# A nanobody against a BrnT family toxin from Moraxella

A tryptophan on one strand of the target, a Moraxella BrnT family toxin, lay among aromatic and acidic side chains where a nanobody binder was modelled to sit. All structures and binding effects described here were computed, and none is an experimental finding.

Target sequence: MPTFQIYGVTFHWRDDKWYATYDRRNIEIEEAVSVFEDPYRMTDIDNRFDYDEMRMITVGLSNKSRLLTVAWVEIDEQNIKIITAFKAGHNQTEGYYAYRQI

Starting binder: QVQLVESGGGMVQPGGSLRLSCAASGFTLRYFNMSWVRRAPGKGPEWVSVIRGMGDETSYADSVEGRFTISRDNAKNTLYLQMNSLKPEDTALYYCARLTGPTRPGGFEYWGQGTQVTVSS

This is the structural model for those sequences.
């Protein structure tokens, strides 16, 4: 299974889970990872649920110029696991462009 | 609990240098966009600098570019602002902040108590 490494962080994913919903989203894992190279990416903690692990959301432009939301978790200081990705929703899009000017 | 504690302020003469620190707890600093903001006497908050999560891309306000350097030490979970060539107009209360996330524009921010920087003869 290939991995990606950006900024000394290794990106992991479950291939079987990723492609279980691929038909609906049409987002390759490589495109999802490319979001982390957007210098205007924005990251937040998902506090809406009592997770066993800290869930994270990053919103940014992909290498295909689409604004995506990537859900992920920290495995450790150098390793993260991508859970899913989808096109950014209205509130996420609004937030991204509101803070792009910083 | 998220907490940000600024330190390193003080009085300096024009042309002097200071290094501000911001100790973060309750979250992993590495992954978040972090900012320095200042409030001069009689003025509202002014954005000074930002450092982006993971990649450490930096941006500066025009008034400080070339003189200030934002950085972070992820092992110590600490944000820094190196201030050189200080001017009287840099006098302000300096805050570090974790920027609002992408799902809550203009909403959720964390700020520290601030650290005072005074530049005068």
């Amino acid at each position: 299974m290939p991995t990606f490494q950006i900024y000394g962080v290794t990106f992991h994913w479950r291939d079987d889970k990723w492609y279980a919903t691929y038909d609906r989203r049409n987002i390759e894992i490589e495109e999802a990872v490319s979001v982390f190279e957007d210098p205007y990416r924005m990251t937040d903690i998902d506090n809406r649920f009592d997770y066993d692990e800290m869930r994270m959301i990053t919103v940014g432009l992909s290498n295909k110029s689409r604004l995506l939301t990537v859900a992920w978790v920290e495995i450790d200081e150098q390793n993260i696991k991508i859970i899913t990705a989808f096109k950014a929703g209205h509130n996420q899009t609004e937030g991204y462009y509101a803070y792009r000017q910083i | 609990q998220v907490q940000l504690v600024e330190s390193g302020g003080g009085m300096v003469q024009p042309g002097g240098s200071l290094r501000l620190s911001c100790a973060a707890s309750g979250f992993t600093l590495r992954y978040f966009n972090m900012s320095w903001v200042r409030r001069a006497p009689g003025k509202g908050p002014e954005w000074v600098s930002v450092i982006r999560g993971m990649g450490d891309e930096t941006s500066y306000a025009d008034s400080v570019e070339g003189r200030f350097t934002i950085s972070r030490d992820n092992a110590k979970n600490t944000l820094y602002l190196q201030m050189n060539s200080l001017k009287p107009e840099d006098t302000a209360l300096y805050y570090c902040a974790r920027l609002t996330g992408p799902t809550r524009p203009g909403g959720f921010e964390y700020w520290g108590q601030g650290t005072q920087v005074t530049v005068s003869s």

Numbering is sequential along each chain, without an antibody scheme. Each variant was made from the template, the best design so far, and compared with it.

## G55E+T103V

The predicted affinity of G55E+T103V was essentially unaltered. In CDR2, Glu55 added packing on target Tyr7 and a salt bridge to Arg41. In CDR3, Thr103 had rested against target Gln92, whereas Val103 reached Met42, Thr43, Asp44 and Ile57. The added contacts brought no evident gain, and the template stayed.

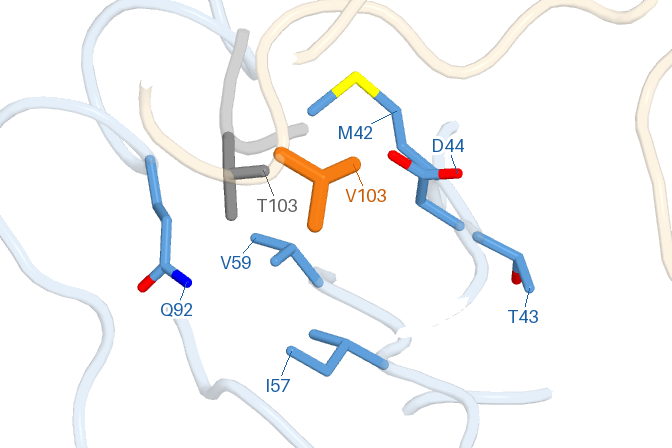
T103V near target Met42, Asp44, Ile57 and Gln92, with the old side chain gray, the new one orange and target residues blue. Each close-up shows one of several predicted models, with close polar atoms joined by dashes; only those that persist from model to model count as bonds in the text.

## F32K+N33D

The F32K+N33D change seemed to hurt predicted binding. In CDR1, Phe32 had covered target Thr43, Asp44, Ile45 and Met56, while the binder's Asn33 hydrogen-bonded to the target's Arg41 backbone. The variant could not be placed reliably; charging these neutral positions may have disturbed either interaction.

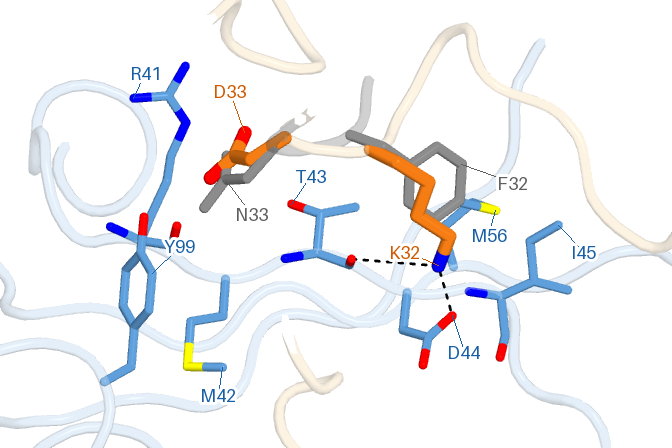
F32K+N33D with target Arg41, Thr43, Asp44, Ile45 and Met56.

## T100A+P105R

When T100A+P105R was introduced into the template, modelled binding declined. Alanine removed the CDR3 hydroxyl that had bonded to target Tyr99, and arginine replaced a proline that only grazed it. A lost bond or a looser loop was plausible, but no dependable pose emerged.

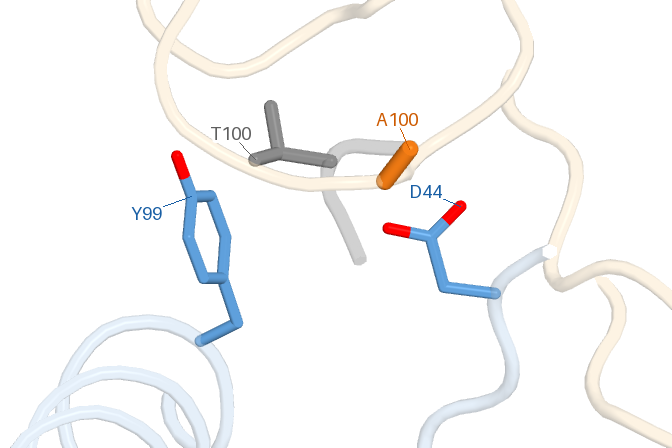
T100A laid onto the template's pose, beside target Asp44 and Tyr99.

## G53L+S59G+R104K

G53L+S59G+R104K was predicted to be detrimental relative to the template. The binder's Gly53 backbone had bonded to target Arg41, its Ser59 had brushed target Ile102, and its Arg104 had paired with target Asp44. Leucine might have crowded CDR2, though the uncertain structure left the cause open.

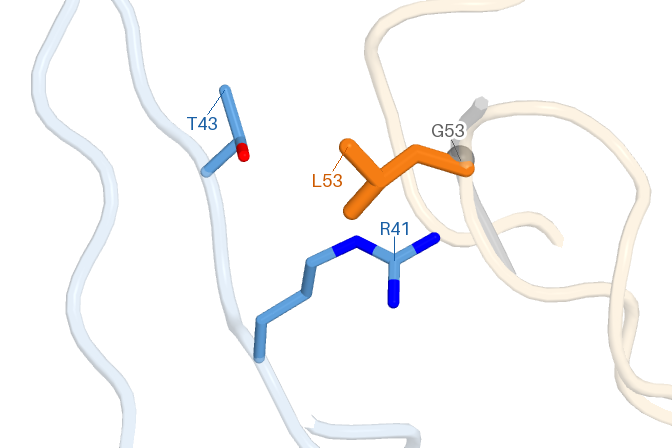
G53L laid onto the template's pose, beside target Arg41 and Thr43.

## M54F+L99I

The predicted affinity of M54F+L99I was improved. In CDR2, Met54 had touched target Tyr7 and Phe36; phenylalanine kept both and added Trp72, suggesting that a ring suited this aromatic patch. The binder's Ile99 also gained contact with target Tyr99, so neither mutation could take sole credit. This variant became the template.

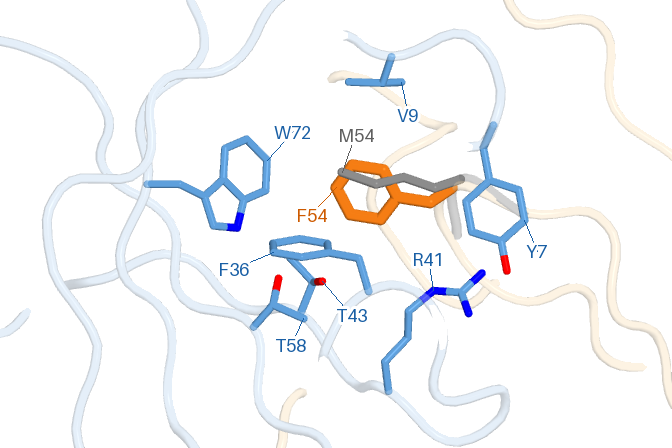
M54F among target Tyr7, Val9, Phe36 and Trp72.

## R52K+F54Y

The R52K+F54Y change seemed to hurt computed binding severely, and no reliable pose was found. The binder's Arg52 had donated a hydrogen bond to the target's Pro39 backbone, which the shorter lysine might miss. Tyrosine may also have forced a hydroxyl into the nonpolar surroundings of binder position 54.

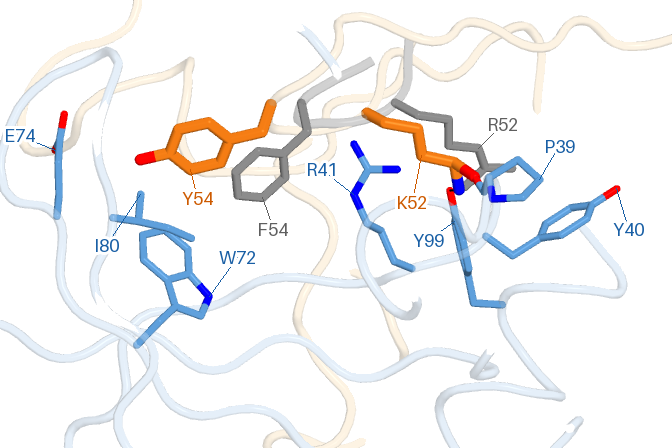
R52K+F54Y with target Pro39, Tyr40, Trp72 and Ile80.

## F54I+G55E

When F54I+G55E entered the template, predicted binding declined sharply. The variant's placement was uncertain. Since G55E had been tolerated in another combination, suspicion fell on the branched isoleucine, which probably could not replace a flat ring against target Tyr7, Phe36 and Trp72.

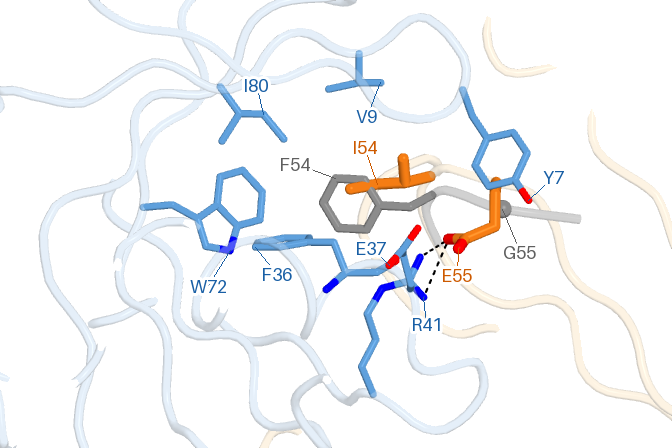
F54I+G55E with target Tyr7, Phe36, Arg41 and Trp72.

## Y31F+I99L+P102V

Y31F+I99L+P102V was expected to benefit binding. In CDR1, Phe31 gave up tyrosine's hydrogen bond to target Glu74 but kept its packing on Trp72, Glu74 and Ile80, adding Val9 and Glu77. The hydroxyl thus appeared dispensable.

In CDR3, the restored Leu99 still met target Tyr99. The binder's Val102 stayed on target Met42 and formed a backbone hydrogen bond to Asp44, perhaps using the amide hydrogen that proline lacks. All three mutations were carried forward, their separate contributions unresolved.

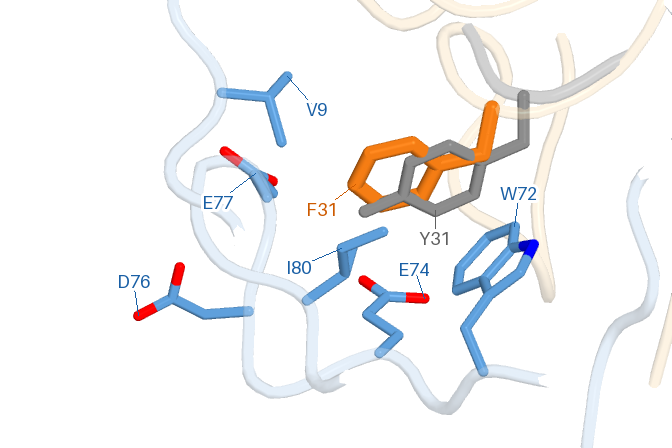
Y31F against target Val9, Trp72, Glu74, Glu77 and Ile80.

## S59N+V102L

The computed affinity of S59N+V102L was about the same. The binder's Asn59 bonded to the backbone of target Ile102, which serine had scarcely reached, and its larger Leu102 added target Thr43, Val59 and Gly95. Loss of the bond from binder Arg52 to target Pro39 may have offset these gains. The template was retained.

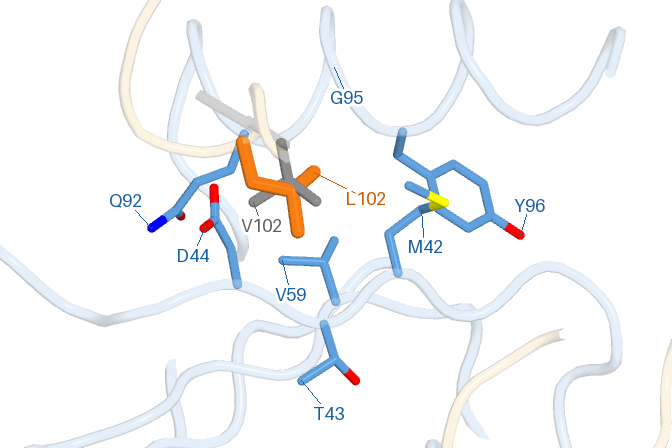
V102L beside target Met42, Thr43, Asp44, Val59 and Gly95.

## R30K+R98M

The R30K+R98M change seemed to help predicted binding. In CDR1, Arg30 had bonded to the backbones of target Tyr7 and Glu77; lysine kept the Glu77 bond and lay against that residue. Binder position 98 remained marginal, while Phe32 and Thr103 gained packing on target Asp44. The mutated residues' own contacts did not readily explain the gain. This variant became the template.

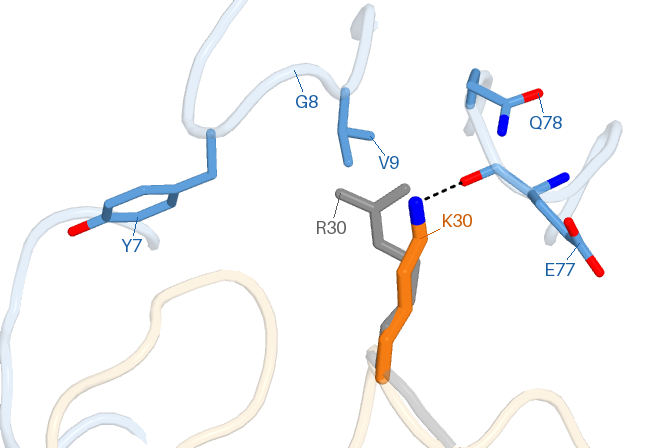
R30K near target Tyr7, Glu77 and Gln78.

## F31H+R52F+V102T

When F31H+R52F+V102T was introduced, modelled binding fell steeply. The binder's His31 lost target Val9 and Ile80, and its Thr102 lost target Val59, as might happen when polar groups face hydrocarbon. Its Phe52 could not supply arginine's hydrogen bonds to the target backbone at Pro39 and Ile102. Any of these losses could have mattered.

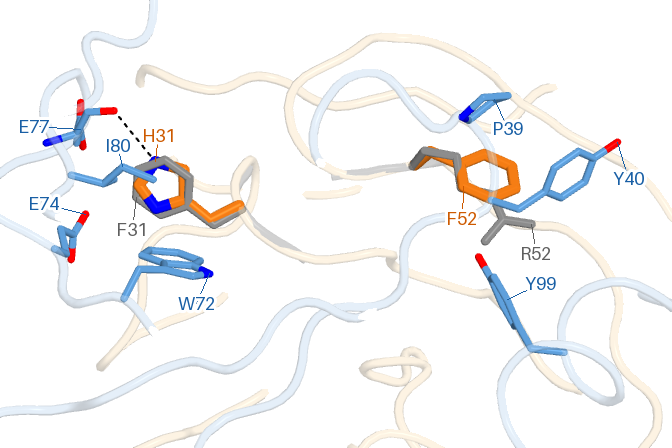
F31H+R52F with target Pro39, Tyr40, Trp72, Glu77 and Ile80.

## N33D+E57T+T100G

N33D+E57T+T100G was likely detrimental, according to the prediction. The binder's Asp33 exchanged the bond to the target's Arg41 backbone for bonds to Thr43 and Tyr99. Its Thr57 lost glutamate's links to target Tyr7 and Arg41, and its Gly100 hardly reached target Asp44. The new bonds apparently did not compensate.

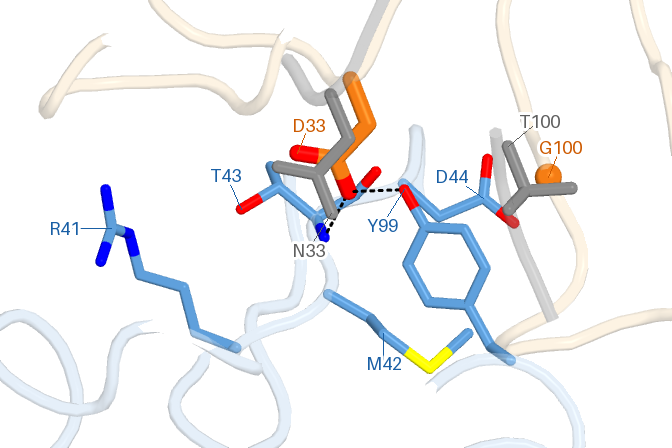
N33D+T100G with target Arg41, Thr43, Asp44 and Tyr99.

## N33D+T103I

The predicted affinity of N33D+T103I was compromised. The binder's Asp33 again left the target's Arg41 backbone for Tyr99. In CDR3, Thr103 had hydrogen-bonded to target Asp44 and leaned on Ile57; isoleucine, bulkier and lacking a hydroxyl, only skimmed them.

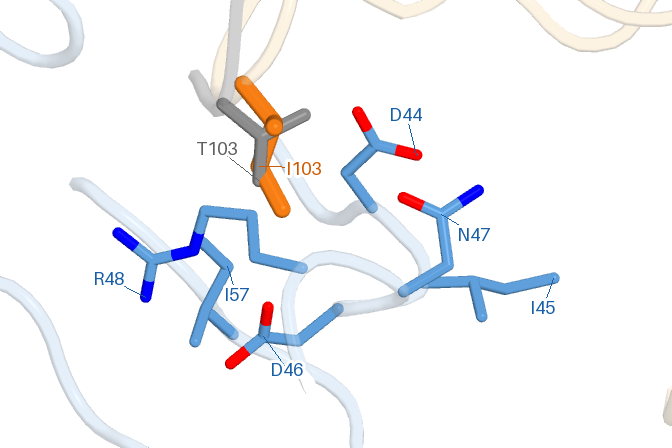
T103I near target Asp44, Ile45, Asn47 and Ile57.

## F54S+L99N

The F54S+L99N change seemed to hurt modelled binding greatly. In the template, Phe54 nestled among target Tyr7, Val9, Phe11, Phe36, Trp72 and Ile80, whereas serine met only Pro39. The binder's Asn99 kept target Tyr99 but lost Met42. Both polar replacements probably sacrificed hydrophobic burial.

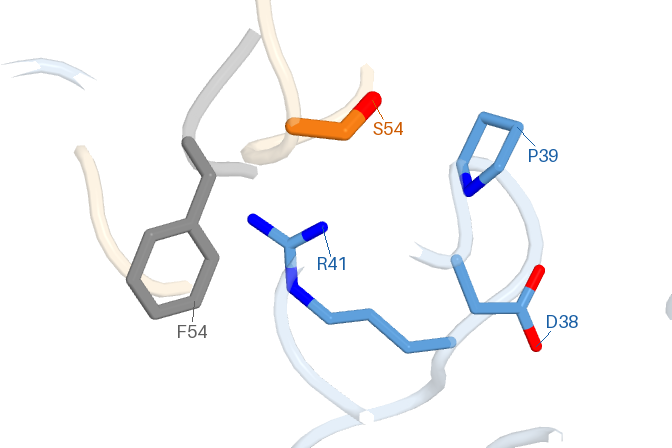
F54S near target Asp38, Pro39 and Arg41, with the old binder laid onto the new pose.

## G26P+K30A

With G26P+K30A in the template, predicted binding declined. The binder's Pro26, like the glycine before it, merely brushed target Met54, while its Ala30 lost lysine's hold on target Glu77. That loss offered the simplest explanation, although proline could also have strained CDR1.

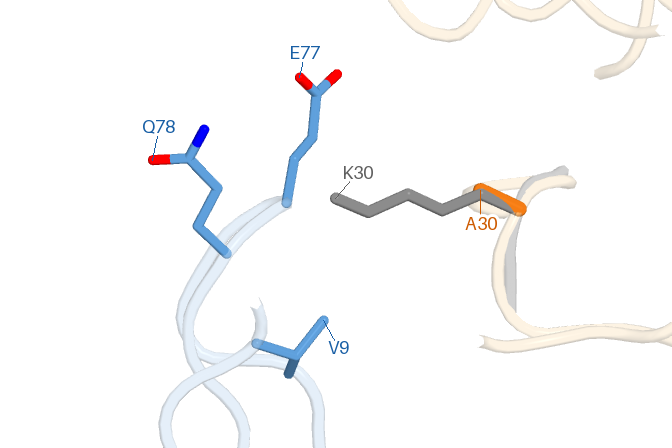
K30A near target Val9, Glu77 and Gln78.

## G55N+E57T

G55N+E57T was predicted to be roughly neutral for binding. Threonine gave up the contacts of the binder's Glu57 with target Tyr7, Pro39 and Arg41. The binder's Asn55, however, packed against the same tyrosine and bonded to the same arginine, possibly standing in for the glutamate. The template was kept.

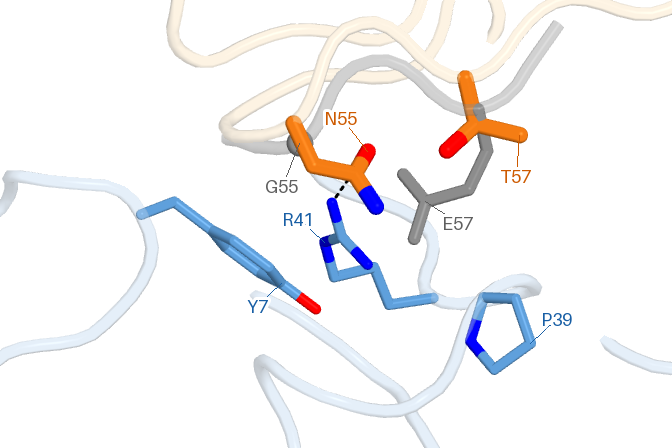
G55N+E57T with target Tyr7, Pro39 and Arg41.

## N33D+G107E

The computed affinity of N33D+G107E was reduced. In CDR3, Glu107 found no stable partner where glycine had grazed target Tyr99. The binder's Asp33 once more bonded to that tyrosine instead of the target's Arg41 backbone, plausibly because a carboxylate cannot donate a hydrogen bond as an amide can. Every variant containing N33D fared worse, though none isolated it.

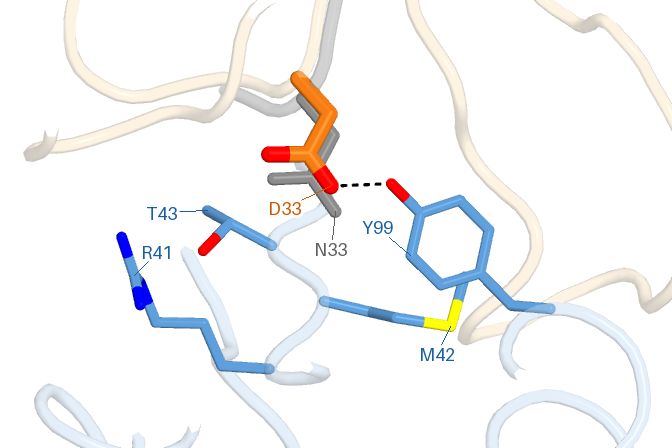
N33D with target Arg41, Met42, Thr43 and Tyr99.

## R30K+Y31F+M54F+R98M+P102V

The best design overall was the template established by R30K+R98M, which also carried Y31F, M54F and P102V. It was predicted to bind far better than the starting nanobody, through a confidently modelled interface.

Final binder: QVQLVESGGGMVQPGGSLRLSCAASGFTLKFFNMSWVRRAPGKGPEWVSVIRGFGDETSYADSVEGRFTISRDNAKNTLYLQMNSLKPEDTALYYCAMLTGVTRPGGFEYWGQGTQVTVSS

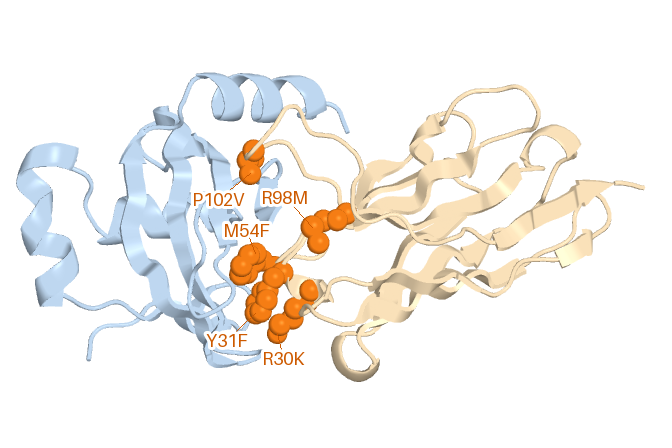
The final complex, with the target pale blue, the binder pale orange and side chains that differ from the start as orange spheres.

## What the target asked of a binder

The predictions favored phenylalanines at binder positions 31 and 54, sharing the hydrophobic patch around target Val9, Trp72 and Ile80. The binder's Phe32 covered the target strand from Thr43 to Ile45, and its aliphatic Leu99 and Val102 met target Met42.

Around this core they favored hydrogen-bond donors facing the target backbone: binder Lys30 to target Glu77, binder Asn33 to target Arg41, and binder Arg52 to target Pro39 and Ile102. The binder also retained a compact Gly53 beside target Arg41, and Thr100 and Thr103 beside target Asp44. Binder positions 55, 57 and 59 tolerated some polar exchanges.

Because mutations always came in combination, the cautions remained inferences. The predictions disfavored variants that replaced the binder's Phe54 with tyrosine, isoleucine or serine, put polar residues at its other hydrophobic contacts, placed aspartate at 33, replaced Arg52 or trimmed Lys30 to alanine. Additional contacts alone did not ensure better predicted binding.